# Tuning a nanobody against a TssQ family lipoprotein

The target is a TssQ family T6SS-associated lipoprotein from Ottowia.

Target sequence: MYAEGLRLYRAGRYDEAIARFAAVQAPTALRVQALKHTAFSYCVTNRLPSCQRAFQDALALAPGFRLSKAERGHPVWGPVFDKALLQSQPARRRR

Starting nanobody, numbered sequentially along the chain: QVQLVESGGGLVQAGGSLRLSCAASGFTISGSNTYWYRQAPGKEREWVAAILGDEGDTRYADSVKGRFTISRDNAKNTVYLQMNSLKPEDTAVYYCNVNVRLSNGRYRGYWGQGTQVTVSA

A model of the two together, with the target as the first chain:
């Protein structure tokens, strides 16, 4: 469940947290938060492609999803989120 | 095998200074990214500063730039956070964090116990 995943994430048990977050499928707002913390878990363990994919999945579900003020600017997941956001735009470039 | 022990928190008047320490054992701290976070009551844990990899590149949150300095003493296997010009809004529990890949291939984040910093007006 989401609360258990968040507890595991905060304890640094990242792979267990990811497994719990994967089970969170509804409601959509909670699913987006689970994907966000999945991305954080991947990014802080230097699994950047997986981090980016999790952010992309969150943006696909909620195109208005953004990191909070407290999360923005983080030296690892901040740039990865920015990349995922740019790539989620339908008319980014080349047509 | 990996341990982080934080120290140096306390009560200080606004405008004052503190130096926090994060002493590492069970690995060489210079080979990892080390992060300082803080959490005030009722708020999200927020990133404060980082010292990255062997090169030791430093990064800071906008709210602390110019006031806080992260540094590393490889001989003592310790990372420091020098906090100058402290403000009441810096009041929080401060945590250091290092994330490692274990010998079994799994990833584990290590956190210190947290050290309270209280800045009085």
């Amino acid at each position: 469940m989401y609360a258990e995943g968040l507890r595991l994430y905060r304890a640094g048990r990242y792979d267990e947290a990811i497994a719990r977050f994967a089970a969170v499928q509804a409601p959509t707002a909670l699913r987006v938060q689970a994907l966000k913390h999945t991305a954080f878990s991947y990014c802080v363990t230097n699994r950047l492609p997986s981090c980016q994919r999790a952010f992309q999945d969150a943006l696909a579900l909620a195109p208005g999803f953004r990191l909070s003020k407290a999360e923005r600017g983080h030296p690892v997941w901040g740039p990865v989120f920015d990349k995922a956001l740019l790539q989620s735009q339908p008319a980014r470039r080349r047509r | 095998q990996v341990q982080l022990v934080e120290s140096g928190g306390g009560l200080v008047q606004a405008g004052g200074s503190l130096r926090l320490s994060c002493a590492a054992s069970g690995f060489t701290i210079s080979g990892s990214n080390t992060y300082w976070y803080r959490q005030a009551p009722g708020k999200e844990r927020e990133w404060v500063a980082a010292i990255l990899g062997d090169e030791g590149d430093t990064r800071y949150a906008d709210s602390v730039k110019g006031r806080f300095t992260i540094s590393r003493d490889n001989a003592k296997n310790t990372v420091y956070l020098q906090m100058n010009s402290l403000k009441p809004e810096d009041t929080a529990v401060y945590y250091c964090n290092v994330n490692v890949r274990l010998s079994n291939g799994r990833y584990r984040g290590y956190w210190g116990q947290g050290t309270q910093v209280t800045v009085s007006a």

All structures and binding outcomes here are computed predictions, not experimental measurements.

## 1. What happens on changing tyrosine 35 to phenylalanine and arginine 108 to phenylalanine?

The binder's Tyr35, in CDR1, rests against target His74, Pro75 and Val76. Its Arg108, in CDR3, lies against target Arg13.

Result: The modelled interface improves over the start, and both changes are kept. Phe35 adds target Val44 to its contacts, while Phe108 covers target Gly12 and Arg13. Dropping a hydroxyl may suit the largely nonpolar patch, and removing a positive charge beside Arg13 may ease repulsion, but neither effect is isolated.

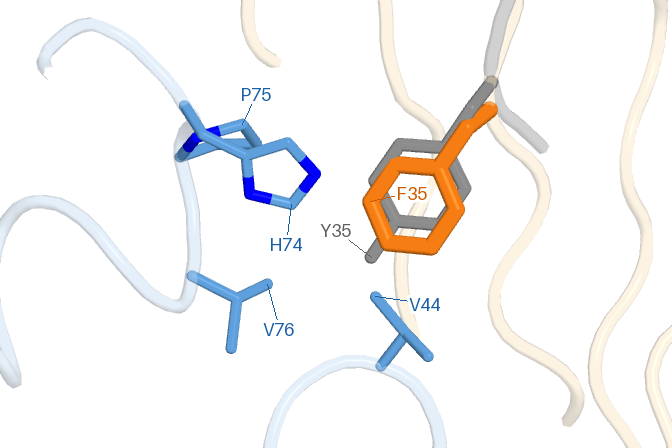
Tyrosine 35 to phenylalanine beside target Val44, His74, Pro75 and Val76, with the old side chain gray, the new one orange and the target blue. Throughout, dashed lines are the polar contacts of just the one model drawn; the text counts only contacts that most of the models share.

## 2. What about phenylalanine 35 to tyrosine, asparagine 104 to glycine and phenylalanine 108 to arginine?

The binder's two phenylalanines make the contacts just described, while its Asn104, in CDR3, has no stable partner.

Result: This variant scores far below the best design so far. Tyr35 packs against only target His74. Arg108 touches target Gly12 and hydrogen-bonds to the Ala11 and Gly12 backbone, but leaves Arg13. The new bonds apparently cannot offset the lost packing, though glycine may also loosen the loop.

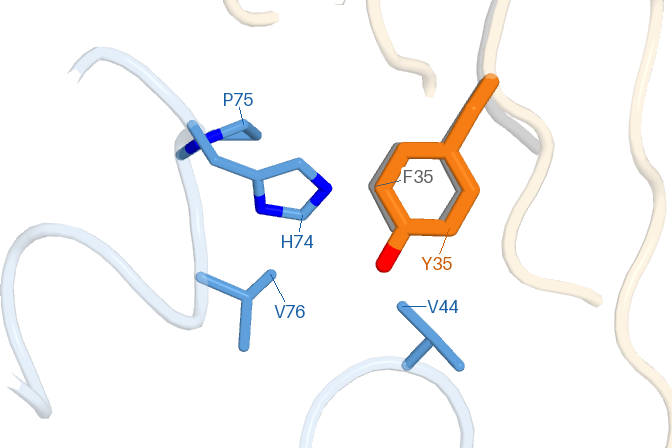
Phenylalanine 35 to tyrosine, with target Val44, His74, Pro75 and Val76.

## 3. How do leucine 52 to isoleucine and asparagine 97 to serine fare?

Binder Leu52, in CDR2, grazes target Val76, and binder Asn97, in CDR3, grazes target Tyr14.

Result: The modelled interface deteriorates sharply. Ile52 has no lasting contact, Ser97 still brushes Tyr14, and binder Phe35 loses target Val44. These small shifts do not readily explain so large a drop.

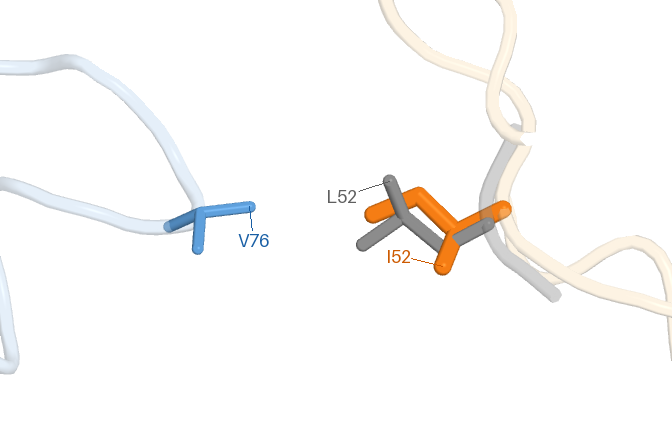
Leucine 52 to isoleucine, near target Val76.

## 4. What follows from alanine 50 to valine and asparagine 97 to aspartate?

The binder's Ala50, in CDR2, only just reaches target Pro75, as its Asn97 does target Tyr14.

Result: The variant is predicted to bind far worse, with no reliable placement on the target. A negative charge at the base of CDR3 may be costly, but this trial cannot separate the two changes.

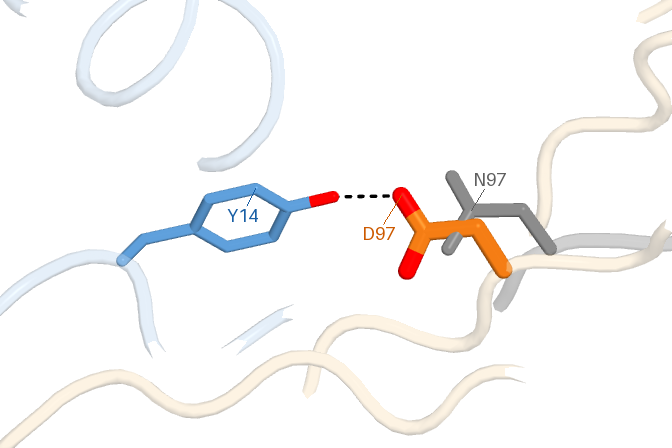
Asparagine 97 to aspartate, near target Tyr14.

## 5. What do tyrosine 107 to aspartate and phenylalanine 108 to tryptophan do?

In CDR3, binder Tyr107 lies against target Thr45 and Arg47, and binder Phe108 against target Gly12 and Arg13.

Result: The pair scores far below the best design so far. Asp107 keeps Thr45, forms a salt bridge with Arg47 and hydrogen-bonds through its backbone to target Asp15, but also sits near Asp15's negative charge. Trp108 retains only Arg13. Repulsion and lost packing plausibly outweigh the salt bridge.

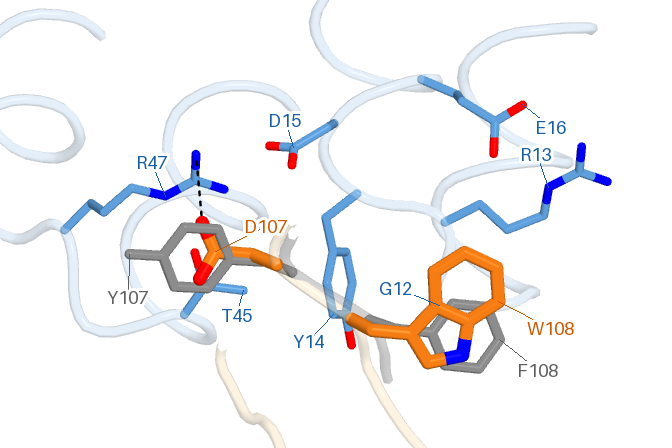
Tyrosine 107 to aspartate and phenylalanine 108 to tryptophan, with target Gly12, Arg13, Asp15, Thr45 and Arg47.

## 6. What about phenylalanine 35 to valine, leucine 52 to tyrosine and arginine 106 to serine?

Binder Phe35 contacts target Val44, His74, Pro75 and Val76. The binder's Leu52 and Arg106 skim target Val76 and Asp15, respectively.

Result: Predicted binding is much worse, and no dependable complex emerges. Valine may be too short to replace the ring at 35, although the other changes could contribute.

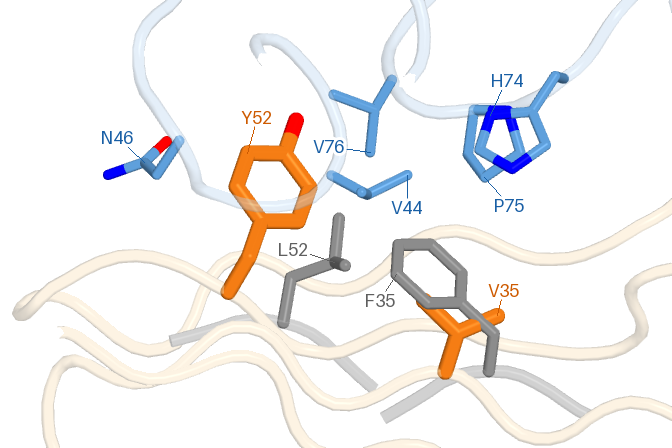
Phenylalanine 35 to valine and leucine 52 to tyrosine, with target Val44, His74, Pro75 and Val76.

## 7. How do phenylalanine 35 to histidine, tyrosine 107 to tryptophan and glycine 109 to leucine fare?

Binder Phe35 sits on the patch around target Pro75, and binder Tyr107 on target Thr45 and Arg47. The binder's Gly109 shares a backbone-to-backbone hydrogen bond with target Gly12.

Result: The modelled interface deteriorates greatly, leaving the binder's position uncertain. A side chain at 109 could obstruct the close backbone approach, while the two replacement rings may also fit poorly.

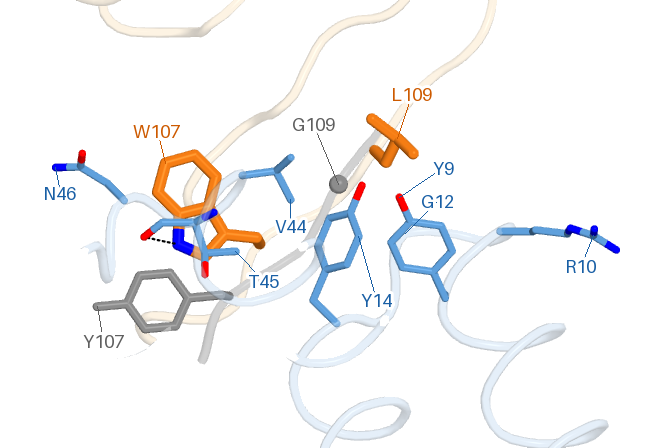
Tyrosine 107 to tryptophan and glycine 109 to leucine, with target Gly12, Tyr14, Val44 and Thr45.

## 8. What follows from asparagine 33 to serine, arginine 101 to lysine and arginine 106 to leucine?

Binder Asn33, in CDR1, brushes target Val44 and Asn46. In the binder's CDR3, Arg101 has no stable partner and Arg106 grazes target Asp15.

Result: This variant scores above the best design so far, and all three changes carry forward. Leu106 now packs against Asp15, Ser33 and Lys101 make no lasting contact, and binder Phe35 loses target Val44. Leucine's packing is a plausible source of the gain, but it is not tested alone.

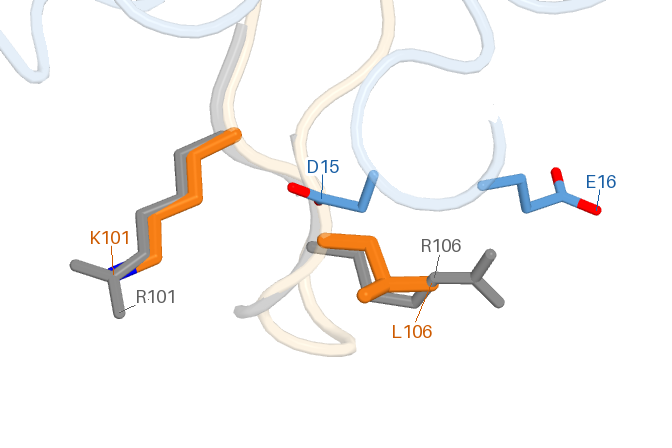
Arginine 106 to leucine and arginine 101 to lysine, with target Asp15 and Glu16.

## 9. What do asparagine 97 to serine, asparagine 99 to arginine and glycine 109 to serine do?

Binder Asn99 nestles against target Tyr14 and Val44, hydrogen-bonding to Tyr14 and the Val44 backbone. The binder's Asn97 skims that tyrosine, and its Gly109 bonds to target Gly12.

Result: The design is predicted to bind far worse and cannot be placed with confidence. Arginine is probably too long to reproduce asparagine's bonds, and either serine may add to the damage.

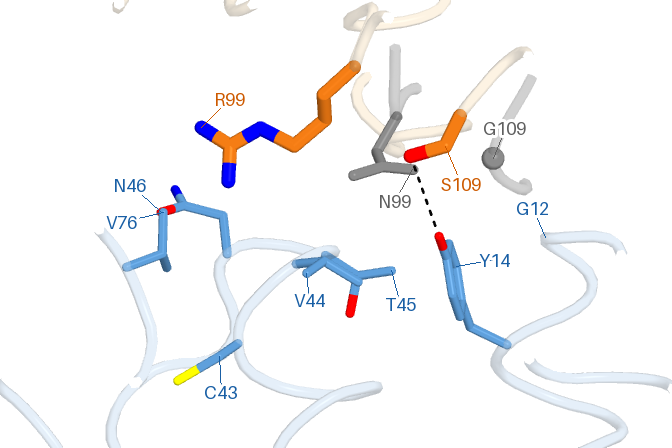
Asparagine 99 to arginine and glycine 109 to serine, with target Gly12, Tyr14 and Val44.

## 10. What about leucine 52 to aspartate and glutamate 55 to glycine?

Neither of these binder CDR2 residues consistently touches the target in the best design so far.

Result: The modelled interface deteriorates markedly. Neither replacement makes a stable contact either, so direct contacts do not explain the loss. An altered loop shape is one possibility.

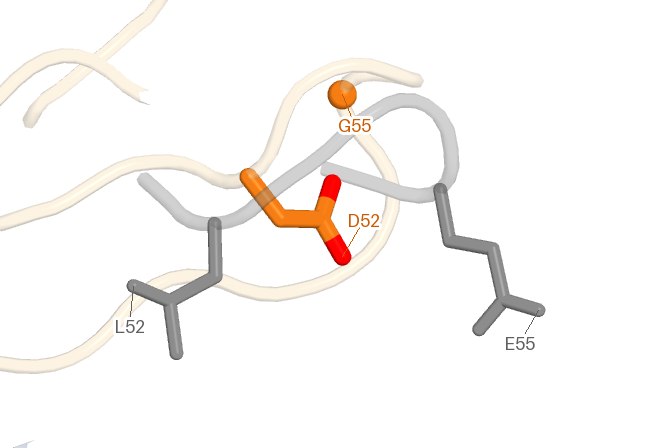
Leucine 52 to aspartate and glutamate 55 to glycine, with no target residue close enough to draw.

## 11. How do alanine 50 to valine and leucine 52 to aspartate fare?

Binder Ala50 lightly touches target Pro75, while binder Leu52 has no regular partner.

Result: The pair is predicted to bind better, and both changes join the best design so far. Val50 packs against Pro75, whereas Asp52 makes no stable contact. Valine's extra methyl groups probably fill space beside the proline ring.

Each change has appeared in a much poorer variant, in trials 4 and 10. That casts suspicion on their companions there, binder Asp97 and Gly55, although the surrounding sequences also differ.

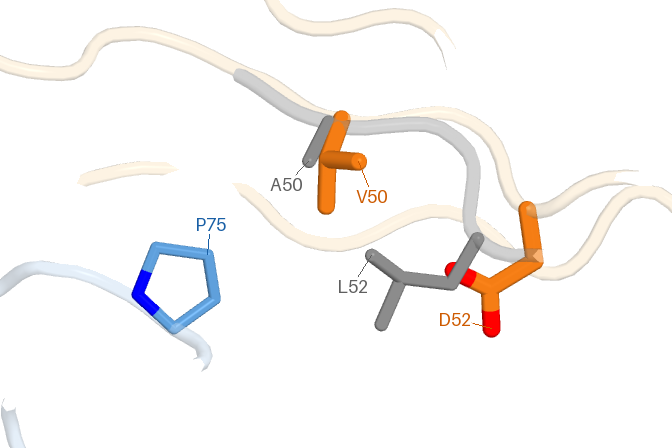
Alanine 50 to valine and leucine 52 to aspartate, with target Pro75.

## 12. What follows from phenylalanine 35 to histidine, tyrosine 107 to tryptophan and glycine 109 to phenylalanine?

Binder Phe35 now rests on target Pro75 and Val76. Binder Tyr107 contacts target Thr45 and Arg47, and its backbone bonds to target Asp15. Binder Gly109 pairs with target Gly12.

Result: This variant falls far below the best design so far, with no trustworthy binding arrangement. As in trial 7, bulk at 109 is a suspect, but both trials share the other two changes.

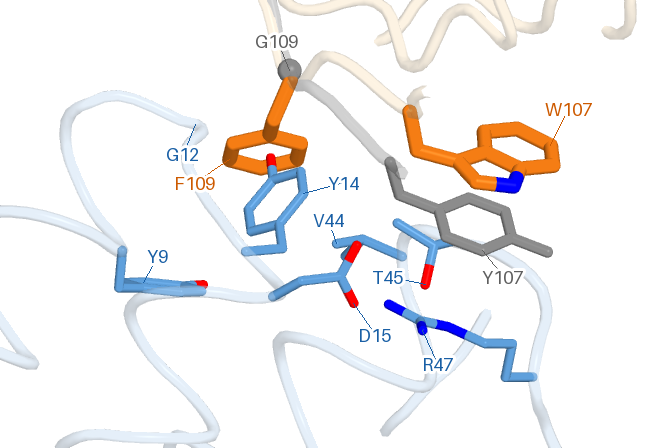
Tyrosine 107 to tryptophan and glycine 109 to phenylalanine, laid onto the earlier design's pose beside target Gly12, Asp15, Thr45 and Arg47.

## 13. What do tyrosine 107 to threonine and phenylalanine 108 to asparagine do?

Together these binder rings cover target Thr45, Arg47, Gly12 and Arg13, with Tyr107's backbone bonded to target Asp15.

Result: The variant is predicted to bind worse. Thr107 keeps only Thr45, and Asn108 merely brushes target Gly12 and Tyr14. Binder Asn99 also loses its bond and packing with target Val44, suggesting that the rings help position the rest of CDR3.

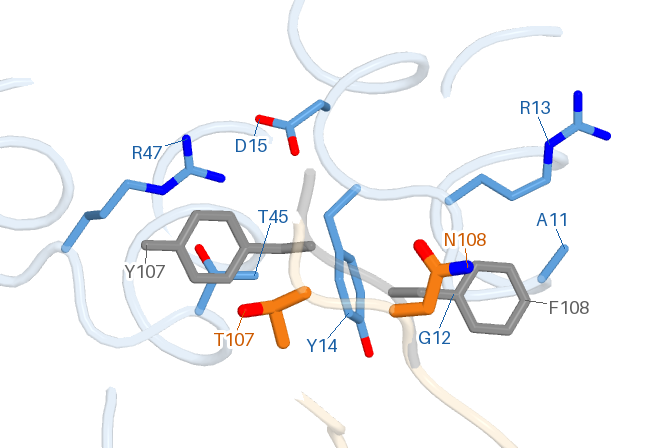
Tyrosine 107 to threonine and phenylalanine 108 to asparagine, with target Gly12, Arg13, Asp15, Thr45 and Arg47.

## 14. What about phenylalanine 35 to tyrosine, asparagine 99 to histidine and phenylalanine 108 to arginine?

The binder's Phe35 meets target Pro75 and Val76, its Asn99 bridges target Tyr14 and Val44, and its Phe108 covers target Gly12 and Arg13.

Result: The modelled interface deteriorates severely. Tyr35 makes only glancing contacts, His99 keeps the Tyr14 bond but loses the one to Val44, and Arg108 puts positive charge against Arg13. Binder Val50 also loses target Pro75, and binder Tyr107 loses target Asp15 and Arg47, so the whole face appears to fit less closely.

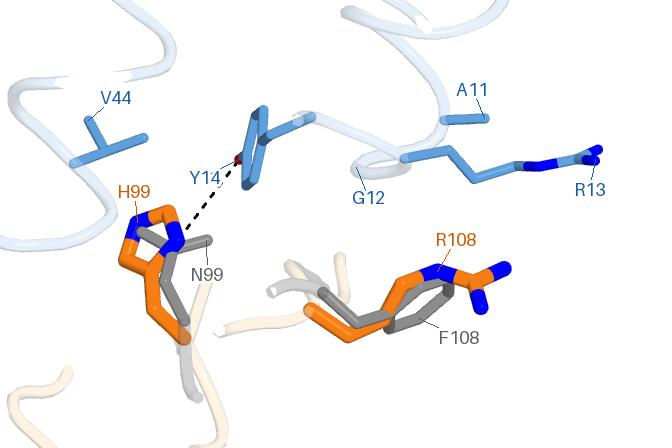
Phenylalanine 108 to arginine and asparagine 99 to histidine, with target Gly12, Arg13, Tyr14 and Val44.

## 15. How do arginine 59 to leucine and glycine 109 to arginine fare?

Binder Arg59, in CDR2, leans on target Pro75 and hydrogen-bonds to its backbone. Binder Gly109 bonds to the backbone of target Gly12.

Result: Predicted binding is far worse, and the model finds no convincing complex. Leucine's side chain cannot donate a hydrogen bond, and arginine may crowd position 109, so two separate anchors could be disturbed.

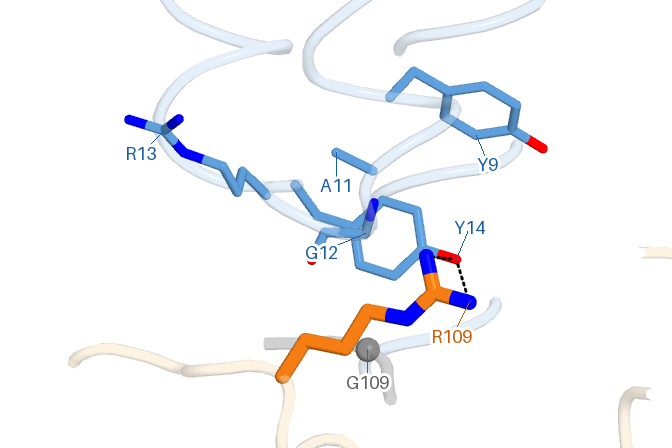
Glycine 109 to arginine, with target Gly12, Arg13 and Tyr14.

## 16. What follows from arginine 59 to proline and phenylalanine 108 to tryptophan?

Binder Arg59 holds target Pro75 by packing and a hydrogen bond, while binder Phe108 spans target Gly12 and Arg13.

Result: The design scores far below the best design so far. Pro59 touches Pro75 without the bond, and Trp108 again misses Gly12. In the binder's framework, Glu44 and Glu46 lose target Ala70, and Glu44 loses its hydrogen bond to target Ser68. This suggests a shift in how the nanobody sits.

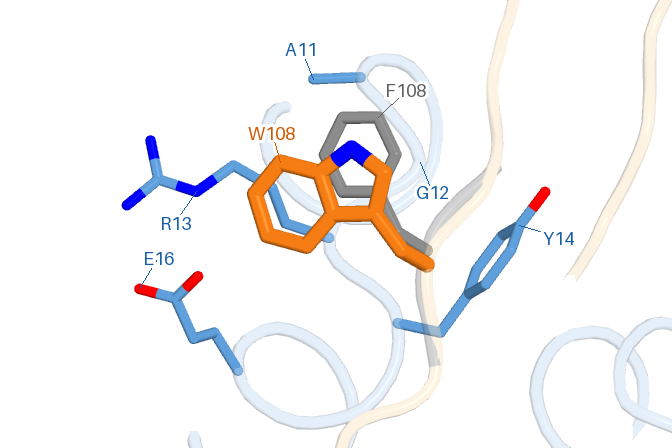
Phenylalanine 108 to tryptophan, with target Gly12, Arg13 and Tyr14.

## 17. What do valine 100 to glutamine and phenylalanine 108 to arginine do?

In the binder's CDR3, Val100 has no persistent contact, and Phe108 lies over target Gly12 and Arg13.

Result: The modelled interface deteriorates. Gln100 finds no stable partner, and Arg108 only skims target Gly12, Arg13 and Tyr14. Lost ring packing is the likelier cause, though glutamine could affect the loop.

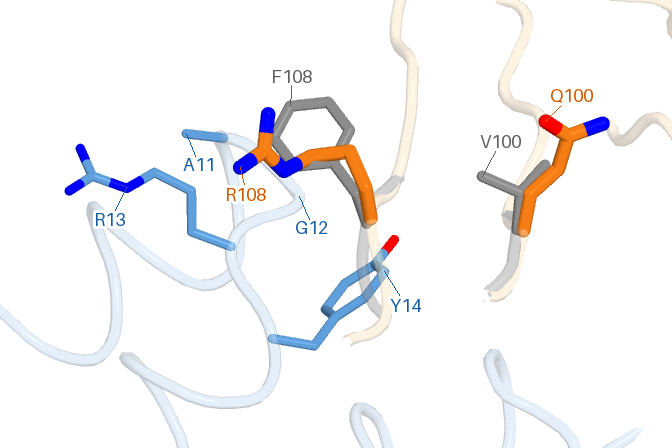
Phenylalanine 108 to arginine and valine 100 to glutamine, with target Gly12, Arg13 and Tyr14.

## 18. What about asparagine 97 to glutamine, phenylalanine 108 to tryptophan and glycine 109 to arginine?

The binder's Asn97 grazes target Tyr14, its Phe108 covers target Gly12 and Arg13, and its Gly109 bonds to that same glycine.

Result: This variant is predicted to bind much worse, with no well-defined placement. All three residues grow, which may overcrowd a stretch where the two backbones meet.

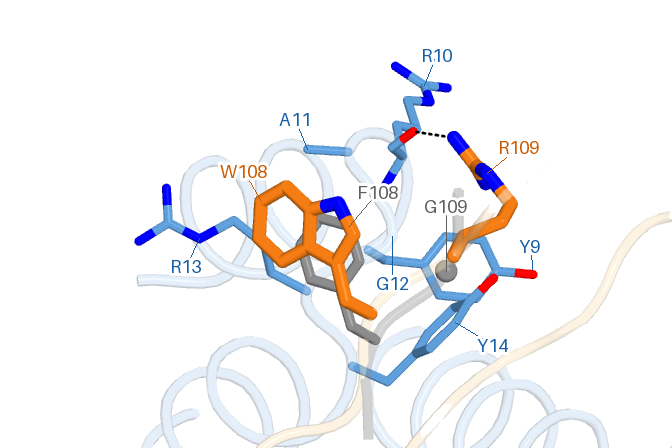
Glycine 109 to arginine and phenylalanine 108 to tryptophan, with target Tyr9 through Tyr14.

## 19. How do arginine 59 to lysine, asparagine 99 to glutamine and tyrosine 107 to phenylalanine fare?

Binder Arg59 bonds to target Pro75, and binder Asn99 to target Tyr14 and Val44. Binder Tyr107 engages target Asp15, Thr45 and Arg47.

Result: The combination scores far below the best design so far and yields no reliable complex. Each change is chemically conservative, so exact length and hydrogen-bond geometry may matter, but no single one can be blamed.

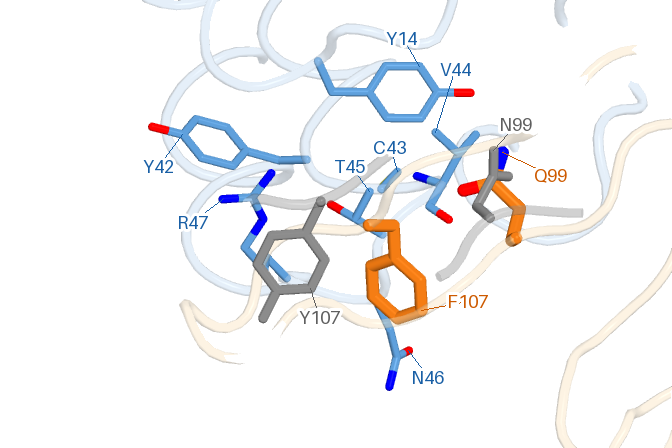
Tyrosine 107 to phenylalanine and asparagine 99 to glutamine, laid onto the earlier design's pose beside target Tyr14, Val44, Thr45 and Arg47.

## What this target wants from a binder

The best design overall comes from trial 11 and includes the changes from trials 1 and 8. It is predicted to bind far better than the start, with a confidently modelled interface.

Final sequence: QVQLVESGGGLVQAGGSLRLSCAASGFTISGSSTFWYRQAPGKEREWVAVIDGDEGDTRYADSVKGRFTISRDNAKNTVYLQMNSLKPEDTAVYYCNVNVKLSNGLYFGYWGQGTQVTVSA

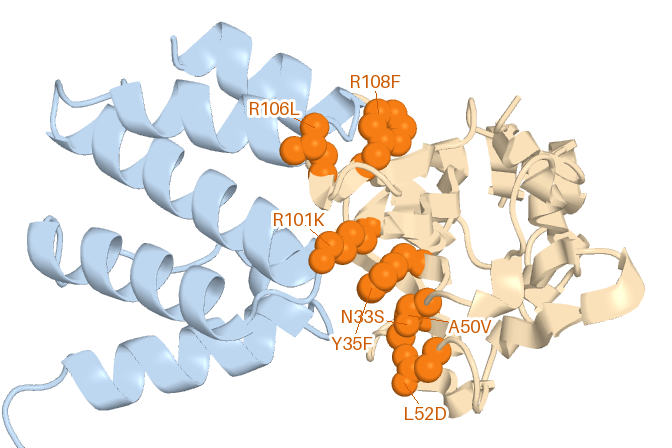
The final complex, with the target pale blue, the binder pale orange and side chains that differ from the start as orange spheres.

Around the target's His74, Pro75 and Val76, the predictions favor nonpolar packing from binder Phe35, Trp47 and Val50, flanked by hydrogen bonds from binder Tyr37 and Arg59. The binder's framework Glu44 and Glu46 extend this surface to target Ser68 and Ala70.

Along target Gly12 to Asp15 and nearby Val44, Thr45 and Arg47, they favor a closely fitted CDR3. That means asparagine's short amide at 99, leucine at 106, tyrosine at 107, phenylalanine at 108, and glycine at 109 where the backbones pair.

They disfavor designs with a side chain at binder position 109, arginine or tryptophan at 108, a smaller or more polar residue at 35, or replacements for Arg59, Asn97, Asn99 and Tyr107. Because every trial combines changes, these preferences are inferences. Overall, the predictions favor adding modest nonpolar packing while preserving the hydrogen bonds to the target's backbone.